# Designing a minibinder for the RecR Toprim domain

A phenylalanine projects from a helix in the Toprim domain of recombination protein RecR from Chloroflexus aurantiacus, our target. Around it lie small and aliphatic side chains, with glutamates toward one end of the helix and a strand edge alongside. An 80-residue minibinder covers this site with two helices and a short strand.

Target sequence: TKICVVEEPLDVLAIERTGAYRGLYHVLHGHIAPLEGIYREDLKIEELLARVRSEPVQEVILATNPNTEGEATAFLLLRDLAPLGVRVTRPARGLP

Starting binder: GYRDLSALTLEENIKVILSRFANVEILPRQEGRPRLIVTAKKGKVKDALKIALRFKYILKDDYPNMEIIKNSDDKWLVIV

All structures and binding effects described here are computed, and none has been measured. Each candidate is made from the incumbent, the best design so far, and compared with it. Mutated residues belong to the binder, and the partners they touch belong to the target.

## The helices against the target

We begin with glutamate in place of Lys50, a second-helix residue that forms a salt bridge with target Glu69. The mutation leaves the predicted hold on the target looser, and the incumbent stays. Glu50 touches Thr68 but sits near Glu69, so repulsion probably replaces attraction.

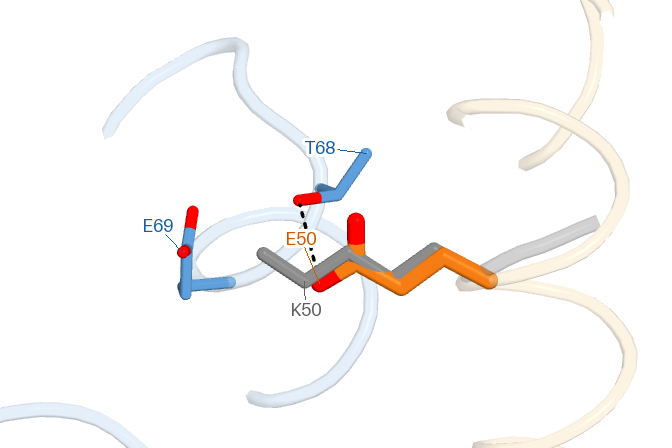
Glutamate (orange) in place of Lys50 (gray), with target Thr68 and Glu69 in blue. These views use one predicted model apiece and draw its polar contacts as dashes; the text counts only contacts that most of the models share.

Arginine in place of Ile17 alters a first-helix residue lying against target Glu71 and Phe75. This mutation severely compromises predicted affinity and is dropped. The candidate cannot be placed reliably on the target; a long, charged side chain plausibly fits badly beside the ring.

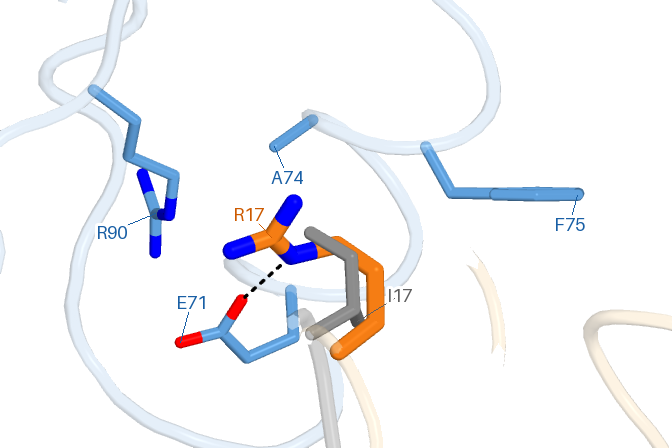
Arginine in place of Ile17, with target Glu71, Ala74, Phe75 and Arg90.

Next comes asparagine in place of Asp47, which rests against target Thr68. Introduced into the incumbent, it produces a large loss in computed binding and is discarded. Asn47 finds no stable partner, and binder Lys50 loses its salt bridge. The aspartate may help position that lysine, one helical turn away.

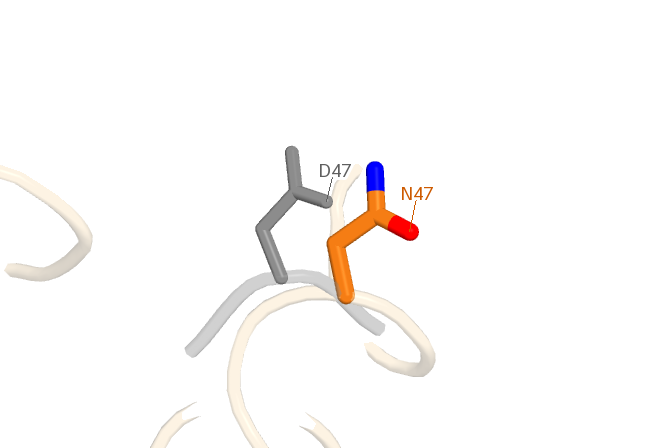
Asparagine in place of Asp47, with the old binder superimposed on the new pose.

Proline in place of Arg54 comes with histidine in place of Tyr57. Both original residues touch target Pro34, the arginine also reaching Ala72 and the tyrosine Tyr39. For predicted binding, the pair is very harmful and is rejected. His57 keeps the tyrosine's partners, while Pro54 only grazes the arginine's. Proline may distort the helix, though neither mutation is tested alone.

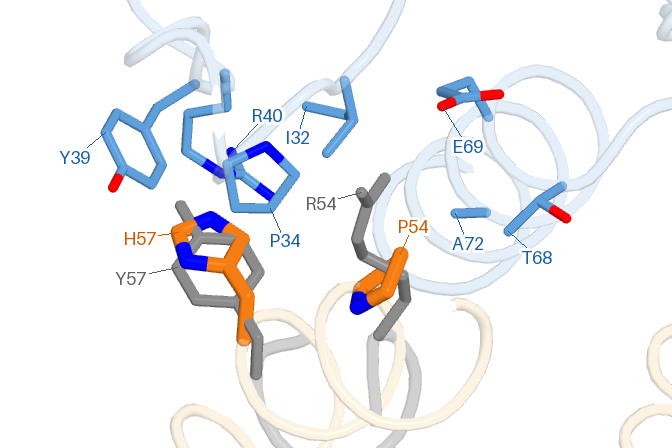
Proline in place of Arg54 and histidine in place of Tyr57, near target Pro34, Tyr39 and Ala72.

Tryptophan in place of Lys50 again changes the partner of target Glu69. With it, the binder is expected to bind far more loosely, so lysine stays. No dependable bound structure emerges, but a bulky neutral ring cannot supply the salt bridge and may crowd the site.

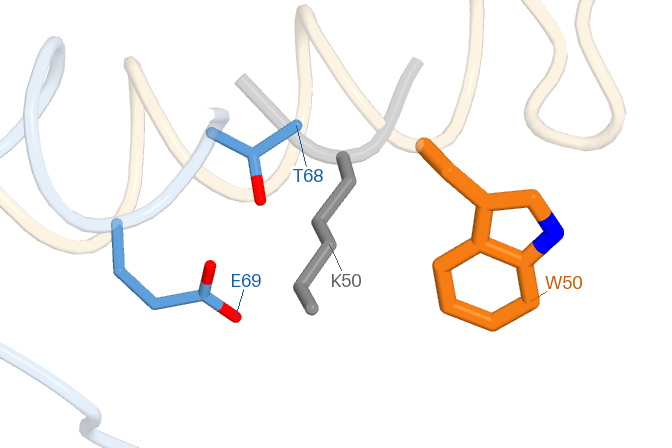
Tryptophan in place of Lys50, superimposed on the earlier pose beside target Thr68 and Glu69.

Valine in place of Ile58 shortens a side chain that meets target Ala72, Phe75 and Leu76. It leaves the modelled hold much looser and is set aside. Val58 still reaches Phe75 and Leu76 but misses Ala72, suggesting that even one carbon matters for filling this space.

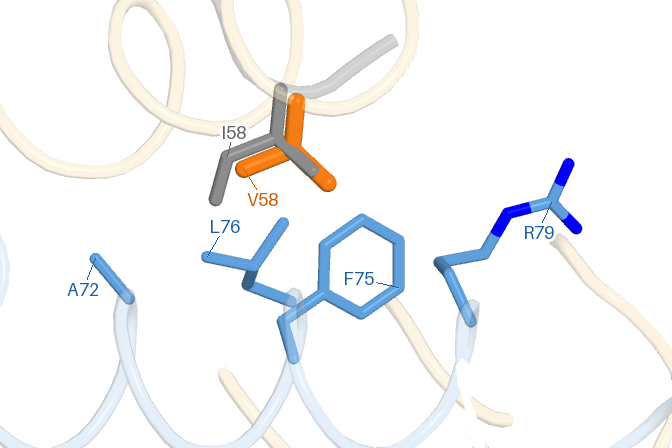
Valine in place of Ile58, with target Ala72, Phe75, Leu76 and Arg79.

## The strand edge and the neighbouring helix

Phenylalanine in place of Leu5 changes a loop residue that contacts target Leu78 and Arg90 and shares a backbone hydrogen bond with Val88. The mutation badly compromises predicted affinity and is not kept. Phe5 retains those contacts, but binder Ser6 loses its packing against Arg87 and Val88 and its backbone pairing with Val88. The ring probably displaces the loop.

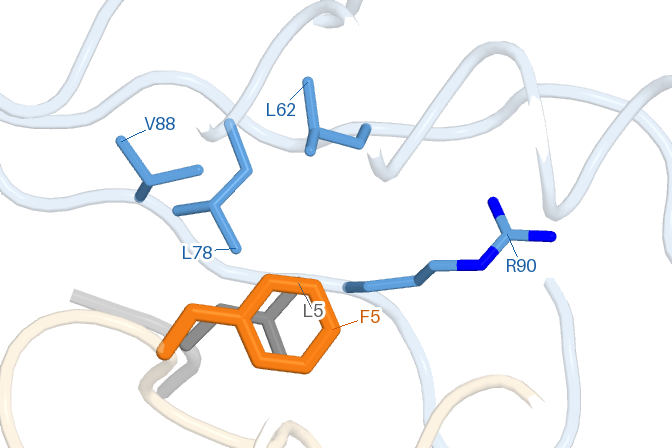
Phenylalanine in place of Leu5, with target Leu62, Leu78, Val88 and Arg90.

Leucine in place of Ile51 reshapes a residue touching target Thr68 and Glu71. It produces a large gain in computed binding, and this candidate becomes the incumbent. Leu51 lies against Glu71 and Ala72. Branching farther from the backbone may fit this surface better, and leucine also generally suits helices.

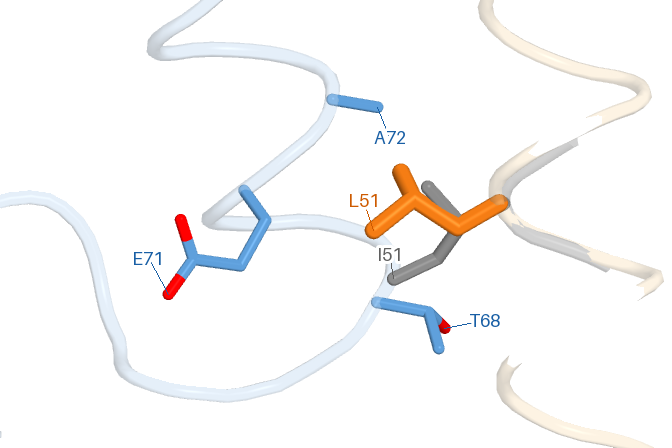
Leucine in place of Ile51, with target Thr68, Glu71 and Ala72.

Isoleucine in place of Arg3 alters a strand residue whose backbone pairs with target Arg90. For predicted binding it is beneficial, and it is carried forward. The contacts are unchanged and do not explain why. Isoleucine's preference for strands could help, as could removing a positive charge near Arg90.

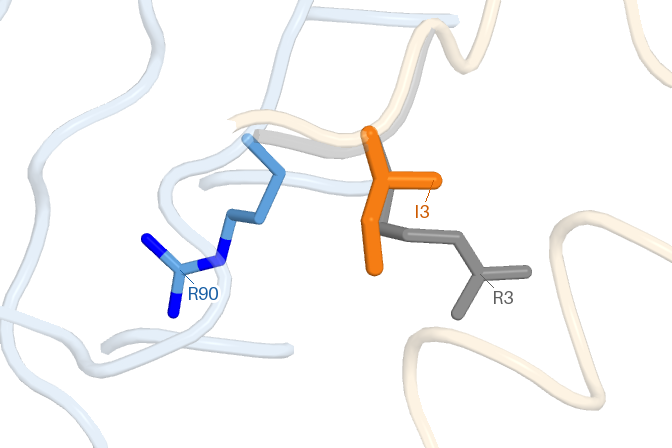
Isoleucine in place of Arg3, with target Arg90.

Valine in place of Ile3, the backbone partner of target Arg90, is combined with leucine in place of Asn13, which touches Leu78. The binder is predicted to bind much more loosely, and neither is kept. Val3 adds a contact with Ala92 and Leu13 with Phe75, while binder Ser6 loses packing against Arg87 and Val88. That loss may outweigh the additions, but the responsible mutation is unknown.

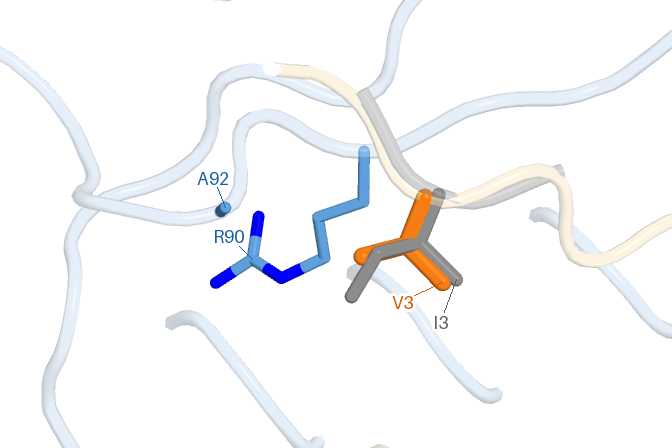
Valine in place of Ile3, with target Arg90 and Ala92.

Asparagine in place of Gly1 adds a side chain where the backbone bonds to target Ala92. It leaves the predicted hold about as it was, and glycine stays. The hydrogen bond persists, presumably because it needs only backbone atoms.

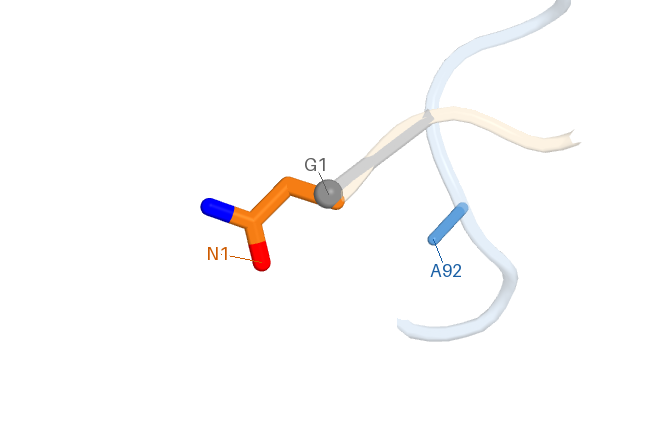
Asparagine in place of Gly1, with target Ala92.

Glutamate in place of Ile3 revisits the residue paired with target Arg90. The mutation compromises computed affinity, so isoleucine remains. Glu3 keeps the backbone bond and even adds a salt bridge to Arg90. Charge pairs must compete with water, and this one may not repay the loss of a strand-favoring residue.

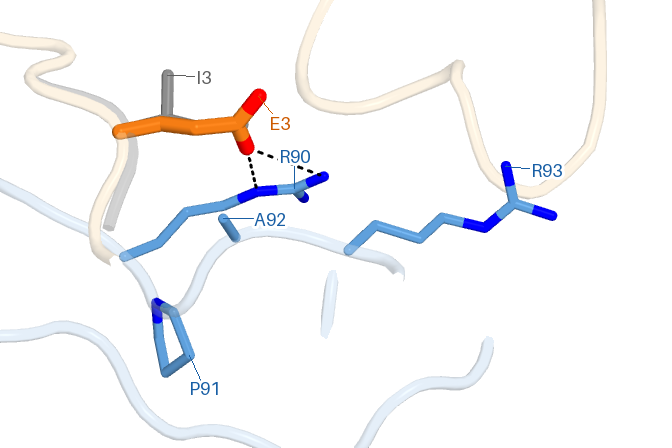
Glutamate in place of Ile3, with target Arg90, Pro91, Ala92 and Arg93.

## The middle of the binder's second helix

Leucine in place of Lys50 and arginine in place of Leu51 alter the bridge to target Glu69 and the packing against Glu71 and Ala72. Together they produce a large loss in predicted binding and are rejected. Leu50 has no lasting contact, Arg51 hydrogen-bonds to Thr68, and binder Phe21 leaves Asn67 and Thr68. Charge and nonpolar bulk apparently cannot trade places here, although their effects are not separated.

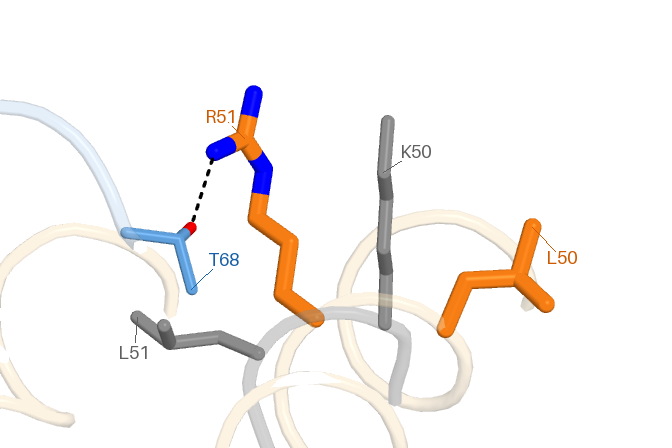
Leucine in place of Lys50 and arginine in place of Leu51 near target Thr68, with the old binder superimposed on the new pose.

Serine in place of Arg54, which touches target Pro34 and Ala72, accompanies isoleucine in place of Phe55, which touches Phe75. For modelled binding the pair is beneficial, and both join the incumbent. Ser54 keeps Pro34 and Ile55 keeps Phe75, while binder Lys50 gains Thr68 and binder Leu53 gains Leu35. Smaller side chains may let the helix settle closer, but neither earns the credit alone.

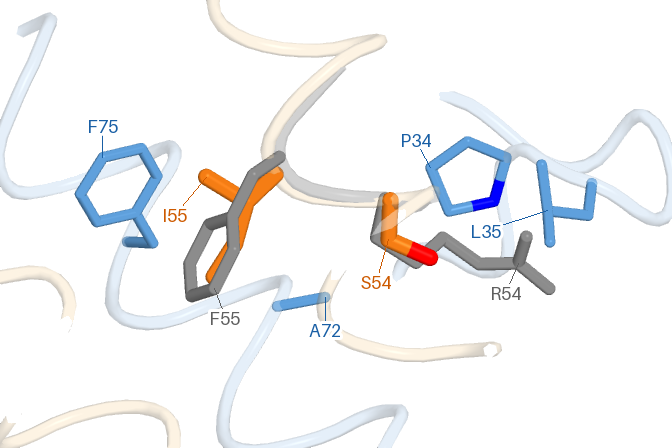
Serine in place of Arg54 and isoleucine in place of Phe55, with target Pro34, Leu35, Ala72 and Phe75.

## The flanks and the nonpolar centre

Serine in place of Asp4 changes a residue that lies against target Arg87 and Thr89 and forms a salt bridge with the arginine. The binder is expected to bind about as before, and aspartate stays. Ser4 only brushes Arg87, Val88 and Thr89, suggesting that the bridge contributes little overall.

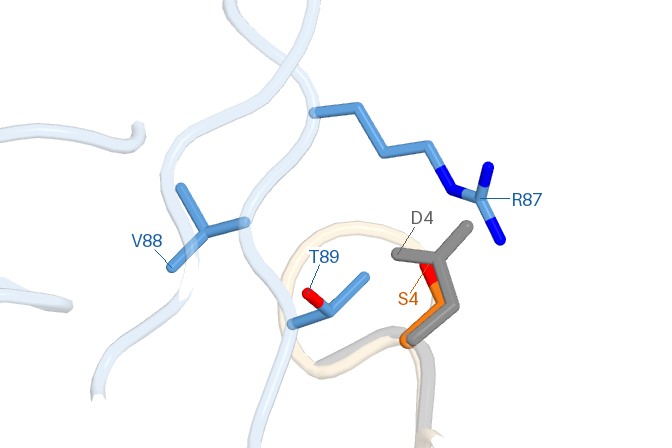
Serine in place of Asp4, with target Arg87, Val88 and Thr89.

Phenylalanine in place of Tyr57 removes the hydroxyl from a ring touching target Pro34 and Tyr39. It leaves the computed hold essentially unchanged, and the incumbent stands. Both contacts survive, so the hydroxyl appears dispensable.

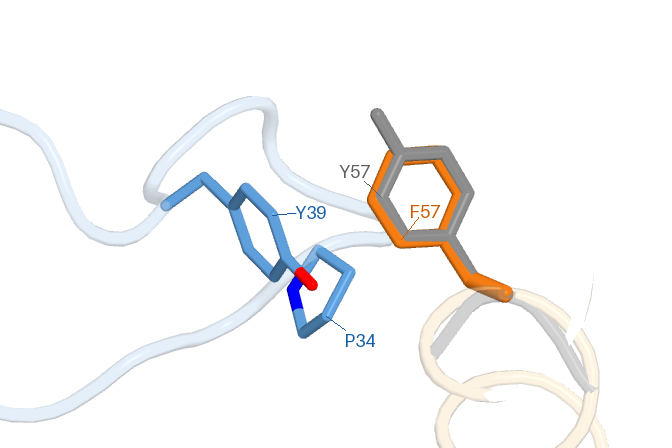
Phenylalanine in place of Tyr57, with target Pro34 and Tyr39.

Tyrosine in place of Ile58 enlarges a residue that now meets target Ile32, Ala72, Phe75 and Leu76. The mutation sharply compromises predicted affinity and is dropped. Tyr58 keeps these partners, but binder Lys50, Leu53 and Ser54 lose their packing against Thr68, Leu35 and Pro34, respectively. The ring may prop the helix away from a space that valine underfills.

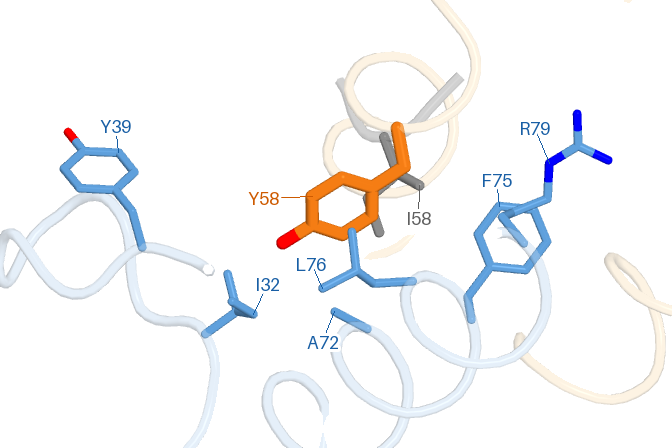
Tyrosine in place of Ile58, near target Ile32, Ala72, Phe75 and Leu76.

Valine in place of Leu5 comes with tyrosine in place of Arg20. The leucine contacts target Leu78, Val88 and Arg90; the arginine touches Pro66 and forms a salt bridge with Glu71. The pair produces a loss in predicted binding and is not kept. Val5 retains its partners and adds Thr89, whereas Tyr20 merely skims Pro66. The missing bridge is a plausible cause, though the mutations are not separated and other contacts shift too.

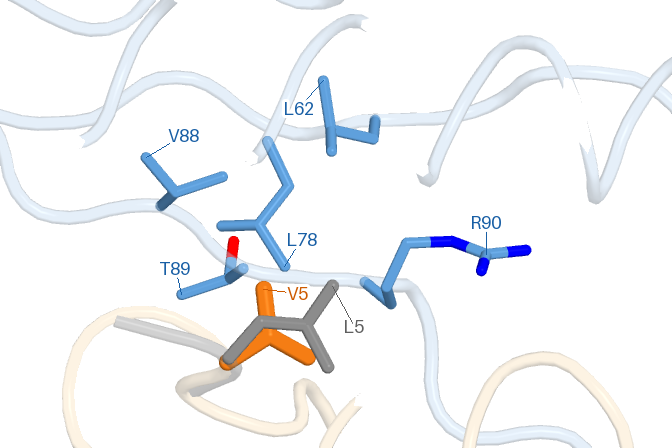
Valine in place of Leu5, with target Leu62, Leu78, Val88, Thr89 and Arg90.

## The whole interface

The best design carries isoleucine in place of Arg3, leucine in place of Ile51, serine in place of Arg54 and isoleucine in place of Phe55. It is predicted to bind far better than the start, with a confidently modelled interface.

Final binder: GYIDLSALTLEENIKVILSRFANVEILPRQEGRPRLIVTAKKGKVKDALKLALSIKYILKDDYPNMEIIKNSDDKWLVIV

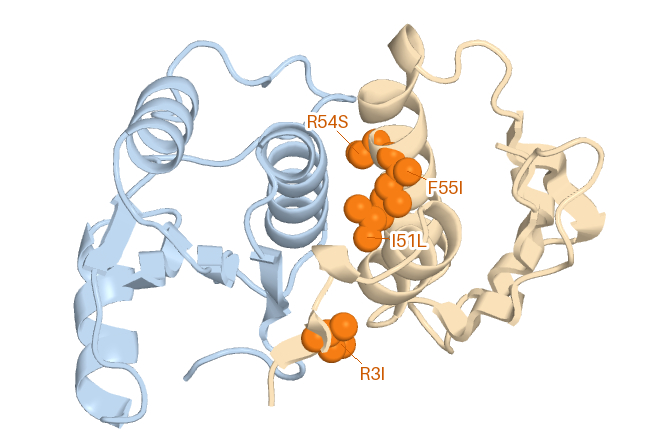
The final complex, with the target pale blue, the binder pale orange and side chains that differ from the start as orange spheres.

The predictions favor a closely fitted aliphatic surface around target Phe75 and Ala72, supplied by binder Leu10, Ile14, Ile17, Leu51, Ile55, Ile58 and Leu59. Shape matters: leucine is preferred at 51, and isoleucine at 58 outperforms both valine and tyrosine. Around this centre, they favor keeping binder Lys50 opposite target Glu69, with binder Asp47 nearby. Binder Arg20 and Asp62 pair with target Glu71 and Arg79, though neither is tested alone. Serine at binder position 54 does well alongside Ile55, and either tyrosine or phenylalanine serves at 57.

Along the target's strand edge, the predictions favor intact backbone pairing, with isoleucine at binder position 3, leucine at 5 and an undisturbed Ser6; salt bridges there seem to offer little. They argue against arginine at 17, large rings at 5, 50 or 58, an acid facing target Glu69 and, less certainly, proline within the second helix.